A minibinder against a GAF domain-containing protein from Pseudonocardia halophobica

The binder covered a helical surface of the target, formed by two stretches that lie far apart in sequence. One offered mainly leucine, valine and threonine side chains, and the other mixed hydrophobic and charged residues. The binder, 65 residues long, met this surface with its first two helices. All structures and binding changes described here were computed from models of the interface, and none was measured.

Target sequence: MRGRVGELAATRAWLRTRVDNQVDRTLRTLLSSTTETLAVASATAASVRMLSEDDALLLPVAAHHPDPHLRSKIASVMDRTAPRPRSGIWRPVVDCRRAVRLRIDRDRLPPEASPEQREFLLHYPLTAMLGVPLEHEGRLVGGASLVRFSVDMAFTDDDEALLYDFAARVAPLLGILRQVSARTTSGP

Starting binder: MKKLFDFLDTLKIVLKLIAKDPEKFAELFPKTVEKFVKIRKESDEDDVKEKYDKLLKEFEKEIKK

In silico complex, binder last:
């Protein structure tokens, strides 16, 4: 009896791991494609970040800029995980669950910028940021953003409404990805 | 963006089926997403929704076999 129960449990664990891996990869592909569509439609950079399941880390999920030159330059920053207390300009989204709109001037960086964000802003001509919370089933699961480079135009109420509509569709996908990613990266 | 949002709204329903047949889901879901990416890149806006709806119905049918 014990051996049969152990074999069944091992088989179910293997099957769940295979499904979790496929769902993880597929969701990241889907999120990447939808974030690219948003970025192109908005003529901006767009990004999606996810809170780890323990809510301690802000993880990169997807980012895109329509300009390939900028895309390659910002990739190393976009792939960074940040501890939640170091969310910097994301604080209204992750701490207060409200939208943030910033106009950014390299001569007057936002005081809330983290040291890492400050270093990025000094090297890249980011001029505006709009971020919104991703919420699913009453929980904050991440954030989505639009970012302008080189173009000095503030984001509008229409831009924010679009990003909220995007966020409403993406947040449930992140809910699944959070759970699946925690299981596949945590091991046993 | 409306047609993309409609697809994502419908896809949430399909994702709820993952528990019923996880092995079949794992084989079919990546192919469905790959086709979605192709439709987005290659179709004009007027017929994209119809193609997405057809794709999701085919996926649901395959899962329920």

The first candidate combined I18V and F25N. Binder I18, in helix 1, had no lasting contact with the target, while F25, in helix 2, rested against target V23. In the model, the pair appeared to leave the binder better at binding, and both changes were kept. Neither new residue held a contact. Elsewhere, binder F7 reached target T34 and binder A26 left target V19. Removing a bulky ring may have let the helices settle differently, but the effects of the two changes could not be separated.

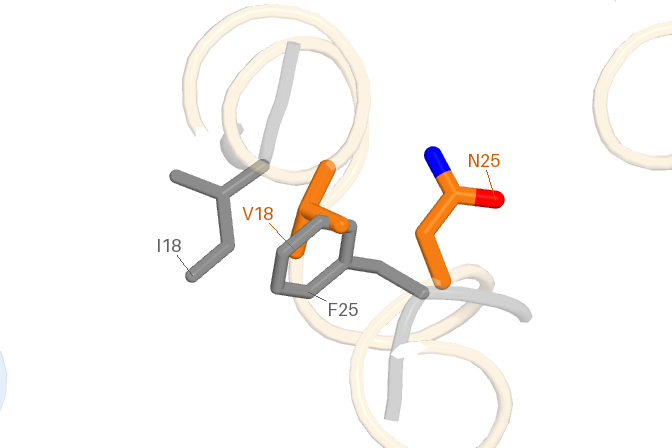
F25N and I18V, with the old binder laid onto the new pose, old side chains in gray and new ones in orange; target residues, blue in the close-ups, are too distant to appear here. In every panel, a dashed line is a polar contact in that particular model; the text follows the consensus of the predictions, so the two can differ.

The next candidate carried P22K, at the start of helix 2, and E45D, in a loop. Neither original residue touched the target consistently. These changes were predicted to reduce binding sharply and were dropped. The model could not place the binder reliably, so contacts offered no explanation. The proline may have helped to start its helix, or the lysine may have been unwelcome near the target's arginines, though E45D could also have contributed.

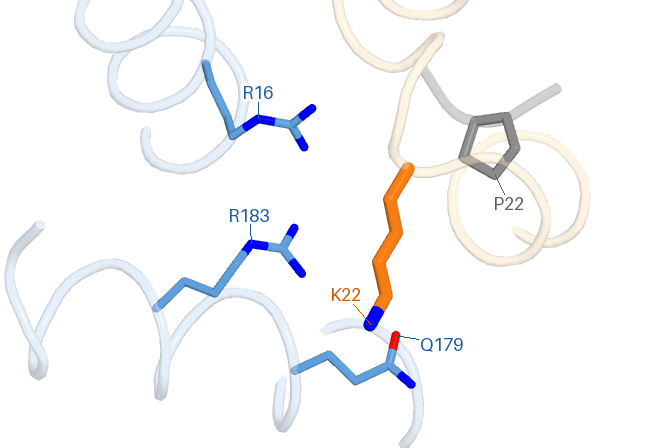
P22K, with target R16, Q179 and R183.

V33F enlarged a helix 2 valine that lay against target T26 and L30. Judged against the best design so far, the variant's modelled hold was much looser, and valine stayed. The phenylalanine touched the same residues. It had gained bulk without gaining partners, which suggested that it crowded a space better suited to a small side chain.

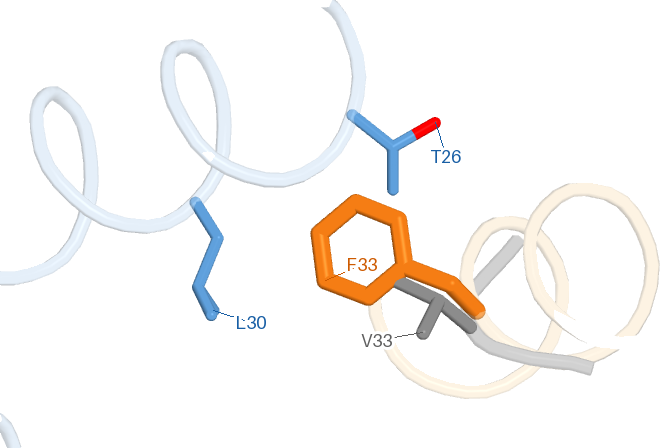
V33F, with target T26 and L30.

F7I replaced a helix 1 ring that covered target L30 and T34. The variant showed greatly reduced predicted binding and was set aside. No dependable bound arrangement emerged. Isoleucine is also hydrophobic, but it is shorter and branches close to the backbone, so it probably could not cover the same patch.

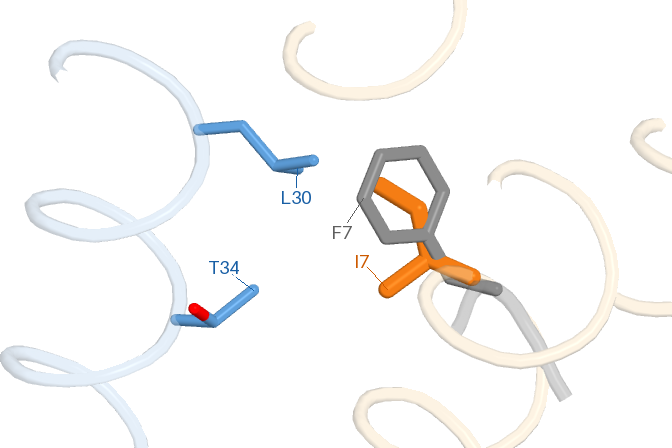
F7I, with target L30 and T34.

L15A and P30E were tried together. Binder L15, in helix 1, touched target P172, L173 and I176, and binder P30, in helix 2, sat against target Q22. Compared with the best design so far, this binder showed a gain in computed affinity, and both changes were carried forward. The alanine only grazed target L27, L173 and I176, while the glutamate formed a hydrogen bond with Q22. Binder L8, K12 and A19 picked up target F166, P172 and I176, respectively, although binder M1 lost target A41 and binder V33 lost target L30. The hydrogen bond, a more regular helix without proline, or closer seating over the small alanine could each have helped.

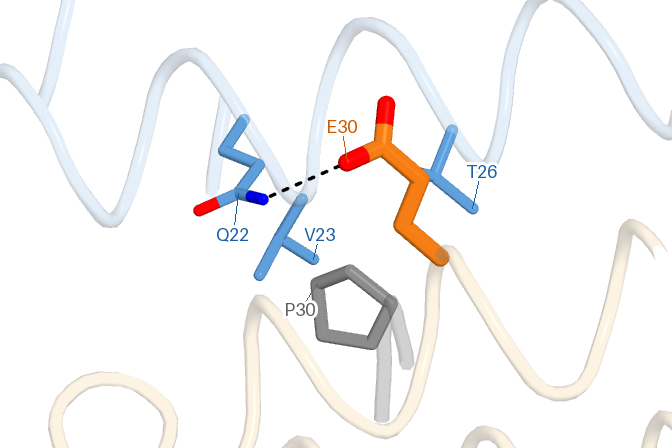
P30E, with target Q22, V23 and T26.

V37I lengthened a helix 2 valine that had no regular partner on the target. The model's verdict for binding was improvement, and the change was retained. The isoleucine reached target S33, and binder V33 regained target L30. The added methyl group probably bridged a small gap while preserving the branched, hydrophobic character of the position.

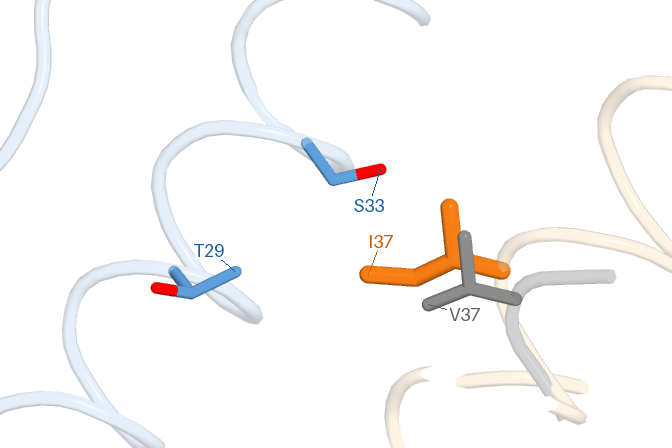
V37I, with target T29 and S33.

M1D and F5E introduced acidic residues near the binder's N-terminus. M1 had touched target L162, and F5 had lain across target L162, D165, F166 and R169. In the model, the pair appeared to leave the binder far worse at binding, and neither was kept. The binder's position became uncertain. Charged groups on a largely hydrophobic patch, close to the target's acidic D165, were a plausible cause, but neither change was tested alone.

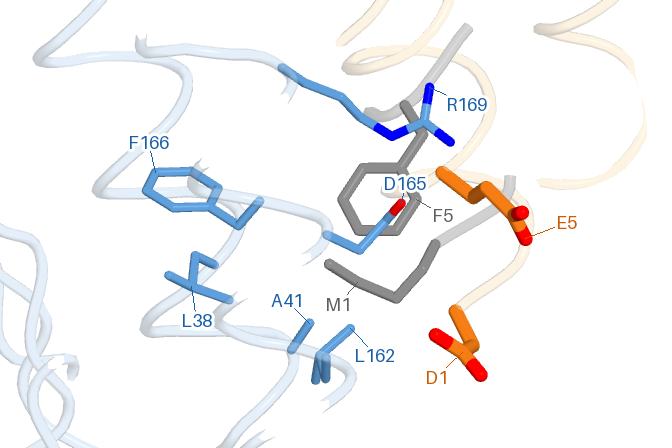
F5E and M1D, with target L38, A41, L162, D165, F166 and R169.

F29L shrank a helix 2 residue that spanned target V23, T26 and L27. This change cut predicted binding severely, so phenylalanine remained. The leucine touched only T26. The broad ring was apparently needed to reach the hydrophobic side chains on either side of that threonine.

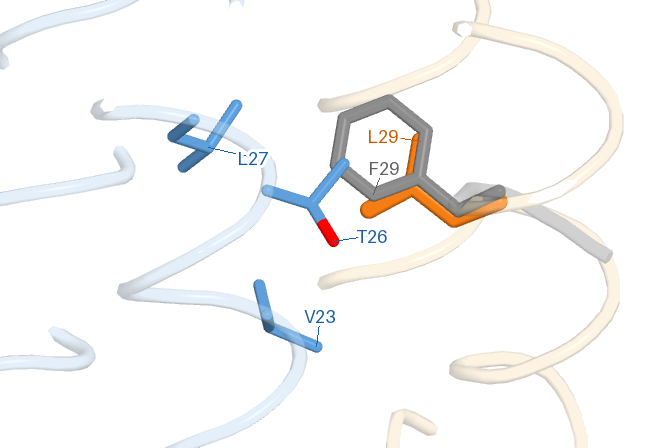
F29L, with target V23, T26 and L27.

R40L replaced a helix 2 arginine that leaned on target S33 and made hydrogen bonds to its side chain and backbone, as well as to target T37. Against the best design so far, the variant's predicted hold was firmer, and the change was adopted. Leucine fitted against the same residues without hydrogen bonding. Binder L4 also gained target L38, and binder I37 gained target T29. A compact nonpolar side chain probably suited this spot because hydrogen bonds from a flexible arginine must offset the cost of fixing it in place and stripping away its water.

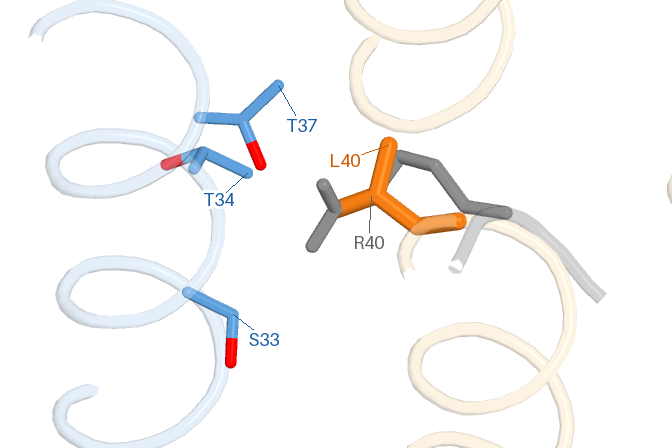
R40L, with target S33, T34 and T37.

E27D shortened a helix 2 glutamate that only brushed target Q22. The variant showed essentially unchanged binding in the model and was not taken further. The aspartate formed a hydrogen bond with Q22, but at the edge of the interface this may have been worth little more than a bond to water.

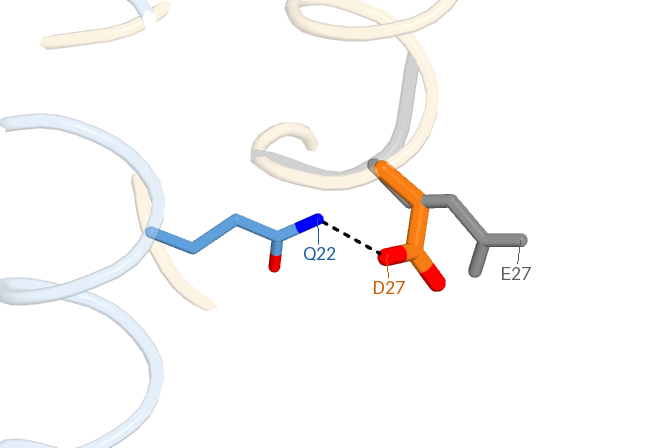
E27D, with target Q22.

E27Y put an aromatic ring in place of the same glutamate, with its faint contact to target Q22. Compared with the best design so far, there was no real change in predicted affinity, and glutamate stayed. Tyrosine likewise only skimmed Q22. Together, the two substitutions suggested a tolerant position that contributed little.

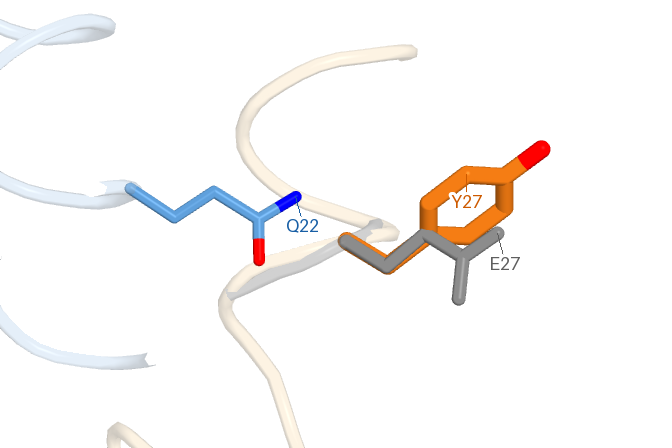
E27Y, with target Q22.

F5I and D9T were combined in helix 1. Binder F5 covered target L162, D165, F166 and R169, and binder D9 lay against R169 and formed a salt bridge with it. The computed verdict for binding was impairment, and the pair was discarded. Isoleucine kept D165 and R169 but lost the hydrophobic L162 and F166, while threonine offered R169 a hydrogen bond in place of the salt bridge. Either loss could have accounted for the decline.

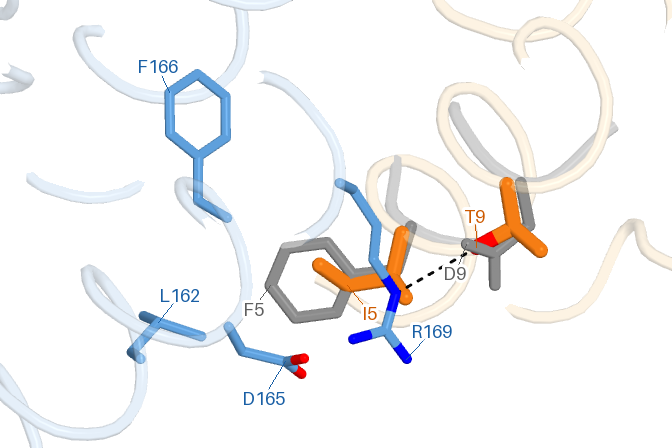
F5I and D9T, with target L162, D165, F166 and R169.

D21N and K64A altered a loop residue and a helix 3 residue, neither in sustained contact with the target. In the model, they appeared to leave the binder no better or worse at binding, and they were not retained. The replacements also stayed clear of the target, which probably explained the lack of effect.

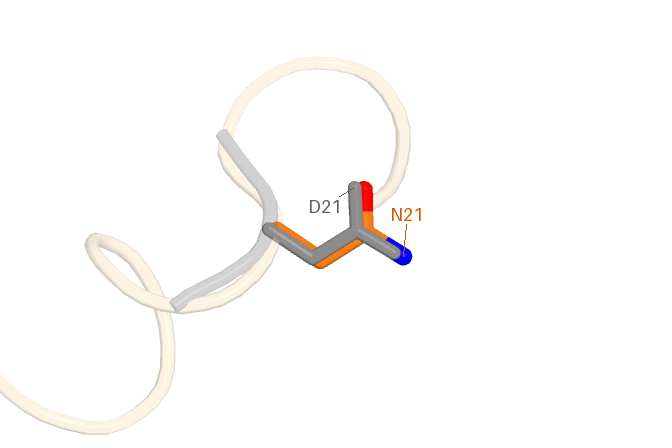
D21N, with no target residue near enough to be drawn.

D9R reversed the charge of the binder aspartate that paired with target R169. It was predicted to reduce binding greatly, and aspartate stayed. The new arginine hardly met R169. Contacts gained between binder A19 and target I176, and a salt bridge between binder E30 and target R25, did not compensate. Replacing an attraction with two neighbouring positive charges was the likely cause, consistent with the decline when D9T removed the salt bridge alongside F5I.

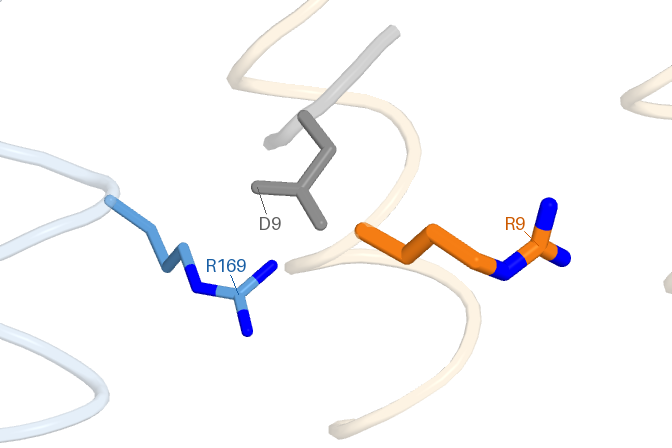
D9R, with target R169.

M1H changed the binder's terminal methionine, which touched target L38 and L162. The variant's modelled hold was neither firmer nor looser than that of the best design so far, so methionine was left in place. Histidine kept L162 and lost L38, suggesting that the latter contact mattered little at this end of the chain.

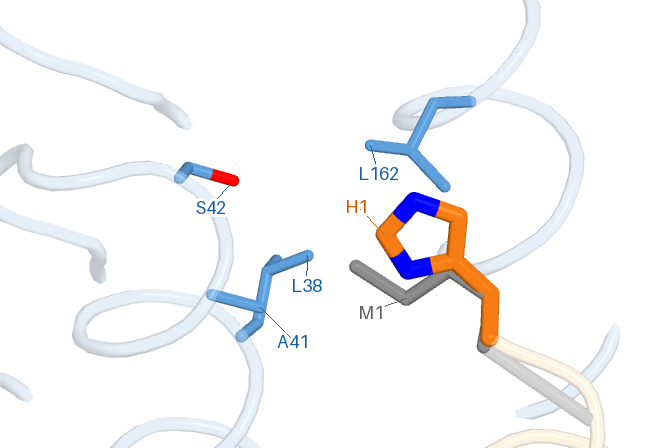
M1H, with target L38, A41, S42 and L162.

The best design overall carried L15A, I18V, F25N, P30E, V37I and R40L. Its predicted binding was far better than that of the starting binder, and its interface was modelled with confidence.

Final binder: MKKLFDFLDTLKIVAKLVAKDPEKNAELFEKTVEKFIKILKESDEDDVKEKYDKLLKEFEKEIKK

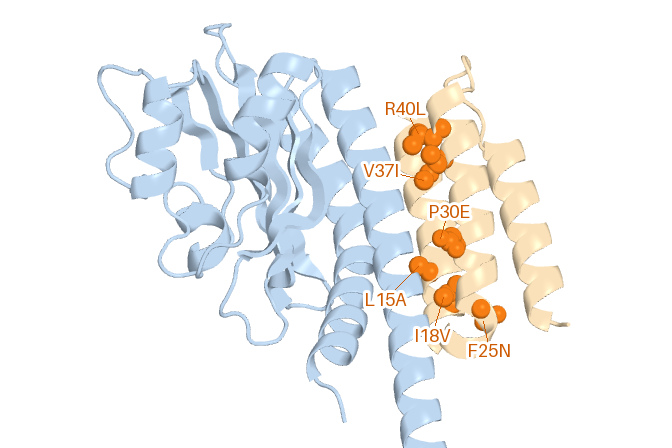
The whole final complex, with the target in pale blue, the binder in pale orange and the side chains that differ from the start as orange spheres.

For this target, the predictions favored phenylalanine at binder position 7, over target L30 and T34, and at position 29, over target V23, T26 and L27. They also supported keeping binder F5 on the patch around target L162 and F166, though it was only ever changed in pairs. Binder L4, L8 and L11 filled out the hydrophobic face but went untested. Along the target helix from T26 to T37, the preferred binder side chains were nonpolar and modest in size: valine at 33, isoleucine at 37 and leucine at 40.

Among polar contacts, the predictions favored an acidic residue at binder position 9, facing target R169. The final model also paired binder E30 with target Q22, binder E23 with target R16 and binder K41 with target E36, although their separate contributions were unknown. The changes to avoid, according to the model, were smaller side chains in place of the interface rings at 7 and 29, a bulky ring at 33, acidic residues at 1 and 5 together, P22K combined with E45D, and a positive charge opposite target R169.